The target is a DUF3906 family protein from Bacillales.

Target sequence: MYLYRLEVECDKGKLVVITAAEDEEKAFSAVDEHVERHFLTMPDIREVTLLEKKRISPGTAYVIET

Starting nanobody, numbered sequentially along the chain like the target: QVQLVESGGGLVQAGGSLRLSCVVSGSISGYNATGWYRQAPGKQRELVAAIRNSGTKLYVDSVKGRFTISKDNAKKTVYLQMNSLKPEDTADYFCNLGNEYDDENSVWGQGTQVTVSS

Structure prediction before any mutation:
């Protein structure tokens, strides 16, 4: 089980998705589901890049500068 | 029935380029993505890049900016352009036709070897 950080390029702009998943395929699948739910419309997702993964345990985290 | 045939592998110097091709024969009904995986000796097979039927491109970080996935629907072919190759990219590369919502129904090619020498 890993905590993934992904970057999404779509017509709404760039997004960061963080998801727990067992592998990269499942991490990519989670992106579609949650991006669609977030906007309540079907954005045009052009590219998804898996940026990092960490083995998950209590305290696993990513720091994101904004 | 669906079959996948990979080509384009070979031996290349570090910093070089290769283009892999995956030709799909048969119906792709029930599948939503075509991807490239690689397996180095003694390691598990890992995803490298994929392209959905929608055209969405998926990458892992280690190849982002160096590898480009694309497709030609008329030729039923998916390409992986590999630039700035590193010895760490040495592996068997496999094309996969899959469904992101059904892990049990995927089709694999036989693979094409990529060897990057330093």

All structures here are computed, and the effect of each mutation is inferred from how a model rates the predicted interface, not from measurement.

## Step 1: An aromatic ring in CDR2

What happens when the binder's Lys57 is mutated to Tyr? The design ranks about the same as its parent, the best design so far, which stays in place. Lys57 forms backbone-to-backbone hydrogen bonds with Arg46 and Val48 on a target strand. Tyrosine could in principle do the same, but the variant's pose is too uncertain to tell.

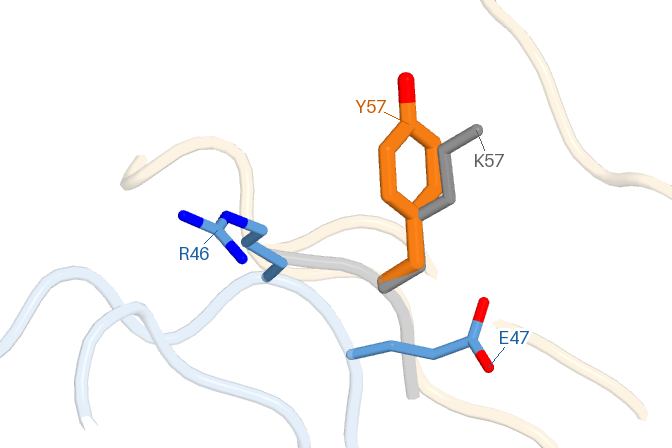
Lys57 to Tyr near target Arg46 and Glu47, with the old side chain gray, the new one orange and target residues blue. Here and below, any dashes link polar atoms that lie close in one sampled model; the text goes by what most predictions agree on, which may be fewer bonds.

## Step 2: Histidine and glutamate

How does the binder fare with Arg52 to His and Tyr59 to Glu? Predicted affinity falls, and the parent stays. Arg52 forms a salt bridge with target Asp32 and hydrogen bonds to the backbone of Phe28, while Tyr59 rests against target Glu47. The variant has no reliable pose, but a shorter, mostly neutral histidine may lose the bridge, and glutamate could repel Glu47.

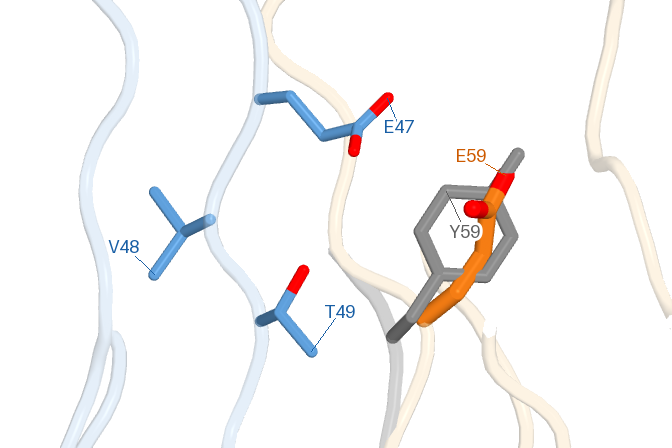
Tyr59 to Glu, laid onto the parent's pose, with target Glu47, Val48 and Thr49.

## Step 3: Lysine and proline

What about Arg52 to Lys with Asp103 to Pro? The ranking hardly moves, so neither is kept. Lysine preserves the positive charge facing target Asp32. Proline removes a CDR3 acid in a mixed environment, paired with target Lys26 but close to the like charge of Glu25. Gains and losses may cancel, though the model cannot place this variant with confidence.

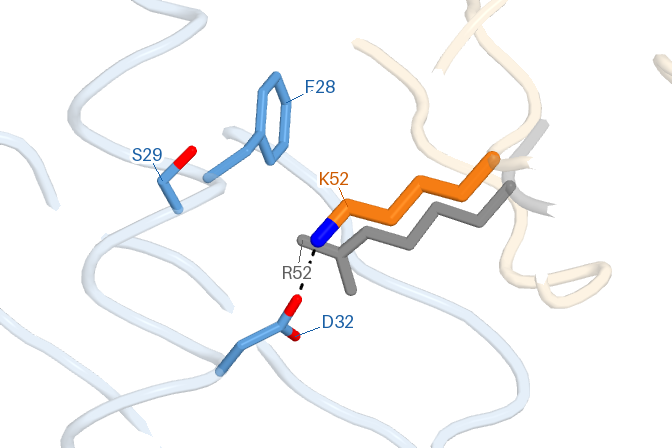
Arg52 to Lys beside target Phe28, Ser29 and Asp32.

## Step 4: Neighbors along the strand

Do Lys57 to Asp and Leu58 to Ile change the picture? The modelled interface deteriorates, and both are dropped. In the parent, position 57 runs alongside the target strand bearing Glu47, and Leu58 nestles against target Phe28 and Val48. Charge repulsion or a poorer fit of the branched isoleucine could be responsible, but there is no dependable pose to check.

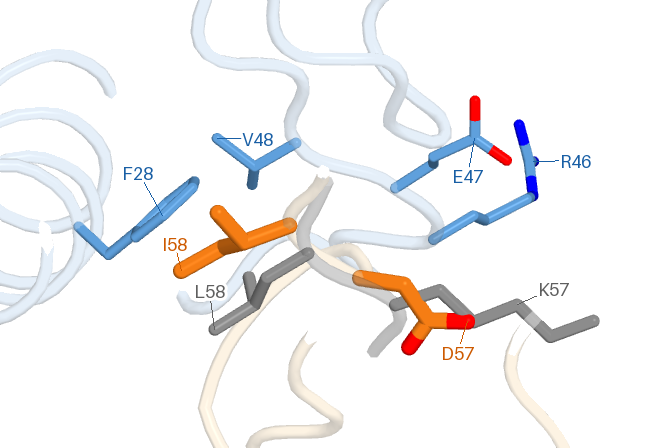
Lys57 to Asp and Leu58 to Ile, laid onto the parent's pose, with target Phe28, Arg46, Glu47 and Val48.

## Step 5: Lysine and tyrosine

What if Arg52 to Lys comes with Leu58 to Tyr? Predicted affinity is essentially unchanged, and the parent remains. Lysine could still pair with target Asp32, and a tyrosine ring might cover Phe28 and Val48 as leucine does. Both ideas are tentative because the pose is unresolved.

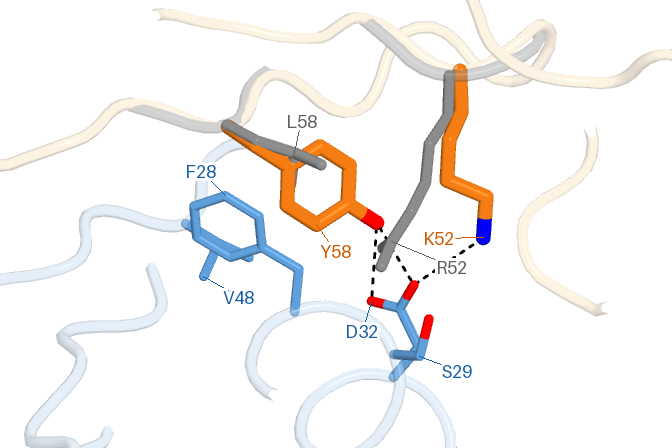
Leu58 to Tyr and Arg52 to Lys, with target Phe28, Ser29, Asp32 and Val48.

## Step 6: A small residue in CDR1

What does Ala33 to Val do? The design ranks higher and becomes the parent. Alanine has no consistent contact with the target, whereas valine just grazes Phe28. The binder's Arg52 and Thr56 now also lie against that ring, and its Leu47 no longer does. The benefit may come from this rearranged packing more than from valine's own light touch.

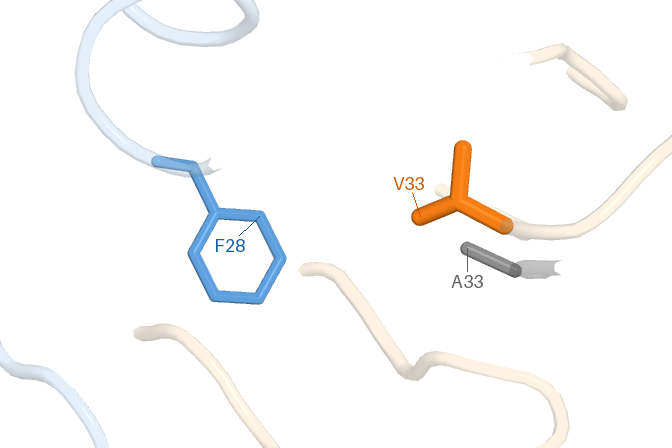
Ala33 to Val next to target Phe28.

## Step 7: Ring size at 59

How is Tyr59 to Trp received? Predicted affinity falls, so tyrosine stays. Backbone hydrogen bonds to target Val48 and Leu50 survive, but the larger ring leans on Thr49 instead of Glu47. Target Phe28 also loses the binder's Arg52 and Thr56 and regains its Leu47. Tryptophan may be too bulky to sit where tyrosine does.

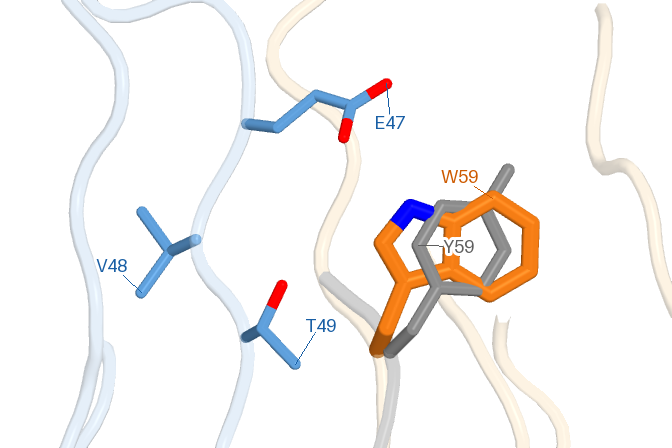
Tyr59 to Trp with target Glu47, Val48 and Thr49.

## Step 8: An amide at 57

What comes of Lys57 to Gln? The variant ranks lower and is set aside. Its backbone still bonds to target Arg46 and Val48, while the binder's Leu47 loses contact with target Glu24. Losing a positive charge near target Glu47 might matter, but tyrosine was tolerated here, so neither charge nor contacts fully explain the result.

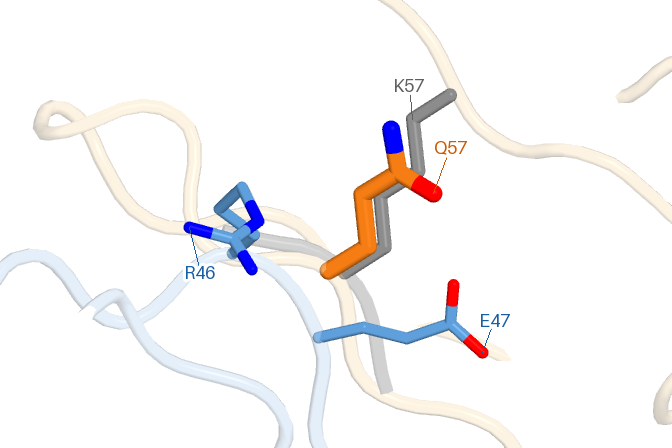
Lys57 to Gln near target Arg46 and Glu47.

## Step 9: Tryptophan and methionine

Where do Thr56 to Trp and Asp103 to Met lead? The modelled interface deteriorates sharply, and the parent is retained. Thr56 fits against target Phe28 and Ile45 and hydrogen bonds to the Ile45 backbone, while Asp103 pairs with target Lys26. Tryptophan could crowd the threonine's site, but with paired mutations and no trustworthy pose, the cause remains open.

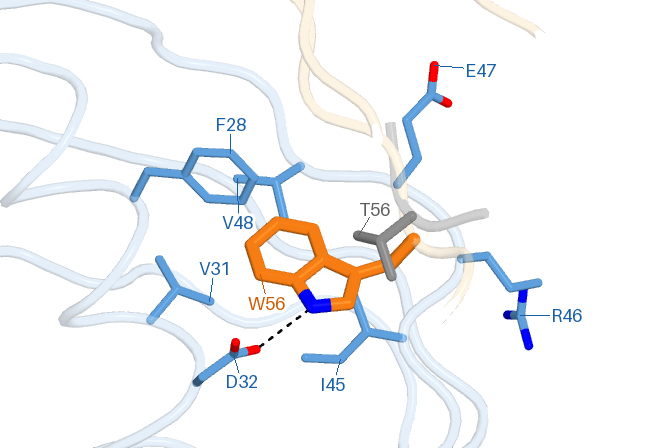
Thr56 to Trp among target Phe28, Val31, Asp32 and Ile45 through Val48.

## Step 10: Leucine and tyrosine

What is the effect of Arg52 to Leu with Leu58 to Tyr? This design ranks below the parent and is discarded. Its pose is uncertain, but leucine cannot reproduce arginine's salt bridge to target Asp32. Tyr58 made no clear difference alongside Lys52 in step 5, which points toward the lost charge, although the parent has changed since then.

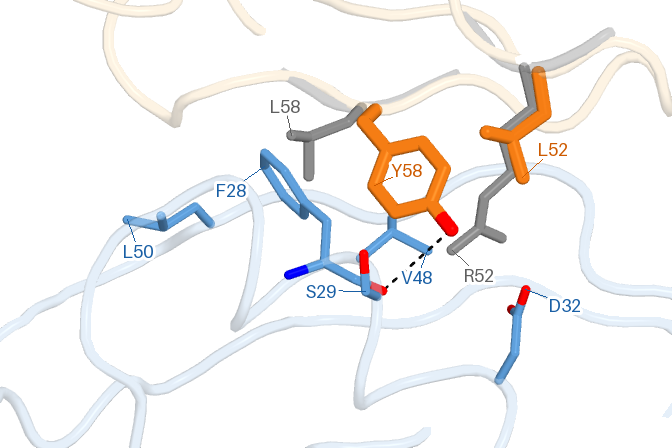
Leu58 to Tyr and Arg52 to Leu, with target Phe28, Ser29, Asp32, Val48 and Leu50.

## Step 11: Arginine and phenylalanine

How do Lys57 to Arg and Tyr59 to Phe play out? Predicted affinity rises, and both mutations enter the parent. Arg57 retains the backbone pairing and adds a salt bridge to target Glu47. Phe59 makes the same contacts as tyrosine, suggesting the hydroxyl is dispensable. Target Phe28 again trades the binder's Arg52 and Thr56 for its Leu47. The new bridge is a plausible source of the gain, but neither mutation is tested alone.

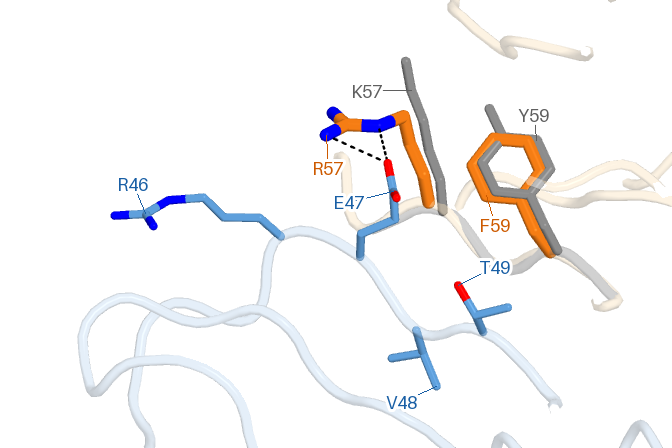
Tyr59 to Phe and Lys57 to Arg along target Arg46, Glu47, Val48 and Thr49.

## Step 12: Glutamine and isoleucine

What follows from Gly55 to Gln and Leu58 to Ile? The modelled interface deteriorates, and neither is carried forward. Position 55 only brushes target Arg46 in either form. Ile58 still meets target Phe28 but loses Val48, and the binder's Tyr37 loses its hold on target Glu25. Isoleucine may be the wrong shape, consistent with step 4, though replacing a flexible glycine could also contribute.

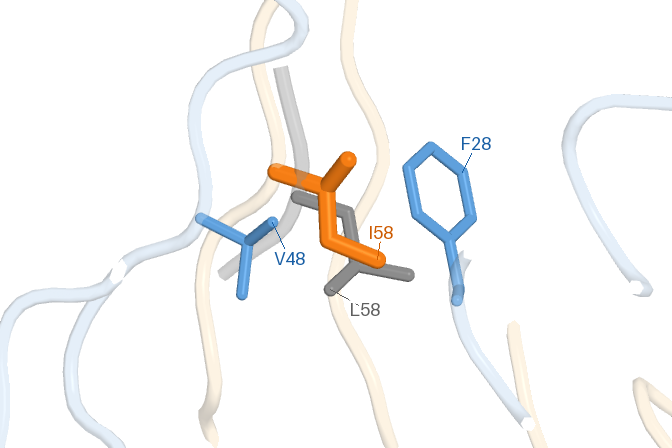
Leu58 to Ile beside target Phe28 and Val48.

## Step 13: Two arginines

What happens with Arg52 to Lys and Arg57 to Leu? The design ranks lower, leaving the parent unchanged. Lys52 keeps the salt bridge to target Asp32 but not the hydrogen bond to the Phe28 backbone, and the binder's Glu100 sits close to Asp32, a like charge. Leu57 keeps the backbone pairing but gives up the bridge to target Glu47, a likely cost.

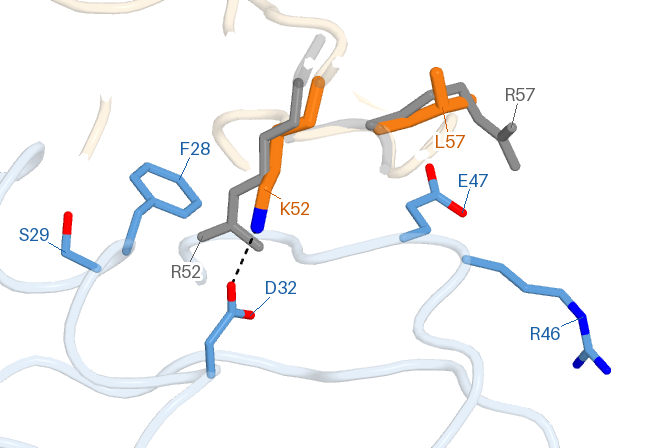
Arg57 to Leu and Arg52 to Lys, with target Phe28, Ser29, Asp32, Arg46 and Glu47.

## Step 14: The same positions revisited

And Arg52 to Lys with Arg57 to Gln? Predicted affinity falls steeply, so the parent stands. The contacts change as in step 13, including the loss of the bridge to target Glu47. These variants differ only at position 57, so glutamine fares worse than leucine there, for reasons the contacts do not reveal.

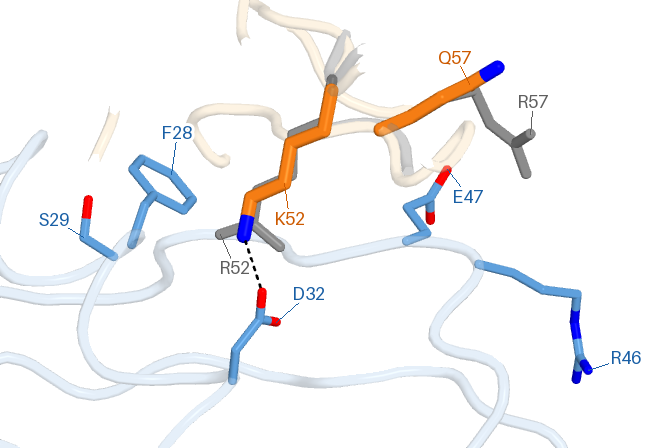
Arg57 to Gln and Arg52 to Lys, with target Phe28, Ser29, Asp32, Arg46 and Glu47.

## Step 15: Lysine and threonine

What does Arg52 to Lys do alongside Asp103 to Thr? The modelled interface improves, and the pair is adopted. Lys52 holds the bridge to target Asp32, while Thr103 gives up the one to Lys26 and finds no stable contact. Removing an acid near target Glu25 may help, but the contacts do not account for the gain. The result does suggest that the declines in steps 13 and 14 owed more to losing Arg57 than to Lys52.

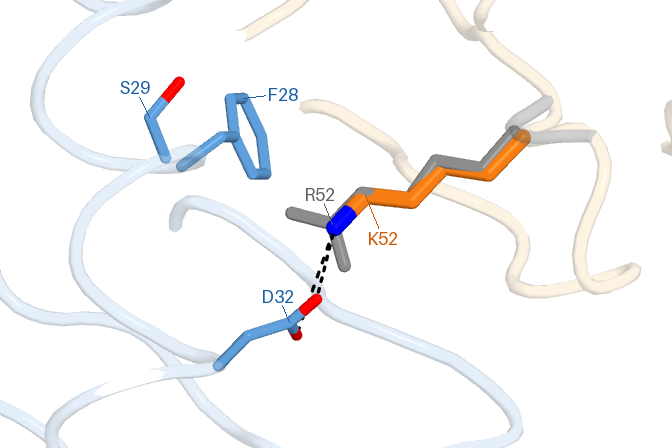
Arg52 to Lys facing target Phe28, Ser29 and Asp32.

## Step 16: Valine and asparagine

How does the design respond to Thr56 to Val and Arg57 to Asn? It ranks far lower, and both are rejected. Valine matches threonine's shape but lacks a hydroxyl to offer the backbone of target Ile45, and asparagine cannot form a salt bridge with Glu47. Either loss could matter, and the model settles on no clear pose.

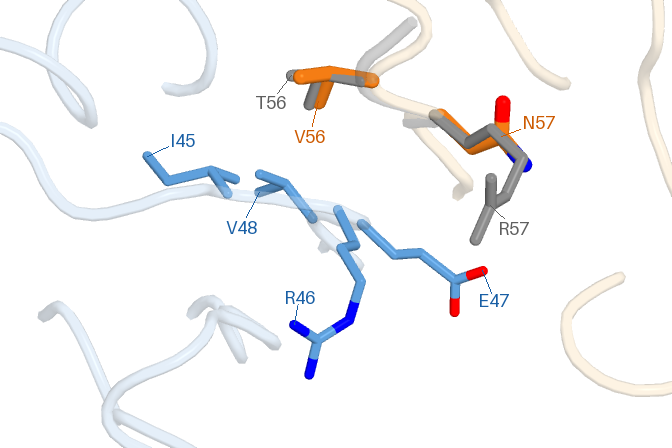
Thr56 to Val and Arg57 to Asn along target Ile45, Arg46, Glu47 and Val48.

## Step 17: A single mutation at 56

What does Thr56 to Tyr do by itself? Predicted affinity drops heavily, and threonine stays. The variant cannot be placed reliably, but this time the loss belongs to position 56 alone. Taken with the tryptophan and valine variants, it suggests that the site beside target Ile45 needs a side chain that is both small and able to hydrogen bond.

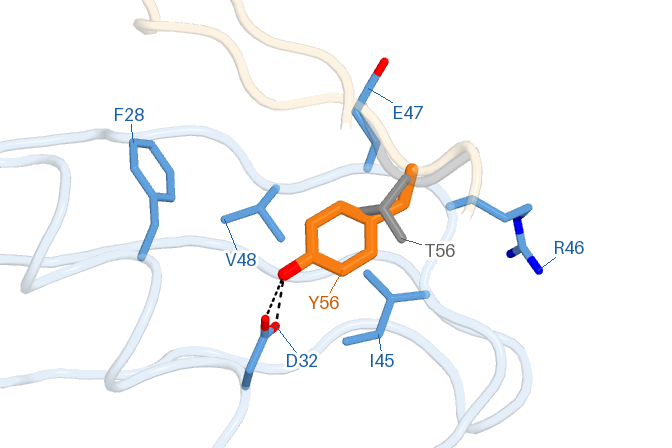
Thr56 to Tyr among target Phe28, Asp32 and Ile45 through Val48.

## Step 18: A glycine in CDR3

What does Gly98 to Tyr bring? The design ranks higher and becomes the parent. Glycine makes no lasting contact, whereas the tyrosine lies against target Glu25. The binder's Ala50, Lys52 and Thr56 also close around target Phe28 as its Leu47 leaves that ring. Tyrosine probably fills unused space and may steady the loop.

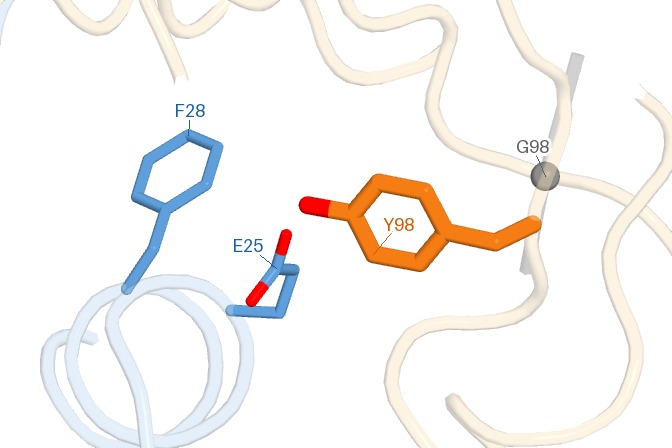
Gly98 to Tyr with target Glu25 and Phe28.

## What this target wants

The design from step 18 is the best overall, ranking far above the start with a confidently predicted interface. It carries Ala33 to Val, Arg52 to Lys, Lys57 to Arg, Tyr59 to Phe, Gly98 to Tyr and Asp103 to Thr.

Final sequence: QVQLVESGGGLVQAGGSLRLSCVVSGSISGYNVTGWYRQAPGKQRELVAAIKNSGTRLFVDSVKGRFTISKDNAKKTVYLQMNSLKPEDTADYFCNLYNEYDTENSVWGQGTQVTVSS

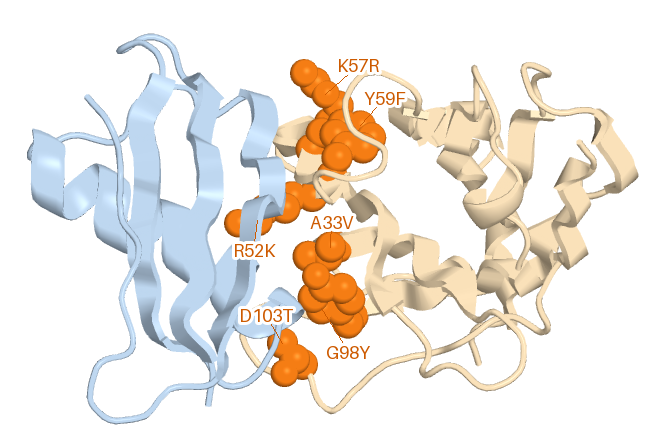
The final complex, with the target pale blue, the binder pale orange and the side chains that differ from the start as orange spheres.

The predictions favor a binder that pairs backbone to backbone with the target strand from Arg46 to Leu50, through positions 57, 59 and 61. Along that strand they prefer a small, hydrogen-bonding threonine at 56 beside target Ile45, arginine at 57 to reach Glu47, leucine at 58 over Phe28 and Val48, and a single aromatic ring at 59.

On the target's helix, they favor close packing around Phe28, helped by valine at 33, and a positive charge at 52 opposite Asp32. The binder's Tyr37 and Tyr98 cover target Glu25, and in the final model Thr103 also touches it while hydrogen bonding to Lys26.

The predictions argue against bulky rings at 56, tryptophan at 59 and replacing Arg57 with a neutral residue. With less certainty, since these came in pairs, they also disfavor losing the charge at 52 or the hydroxyl at 56, isoleucine at 58, and acids at 57 or 59 near target Glu47.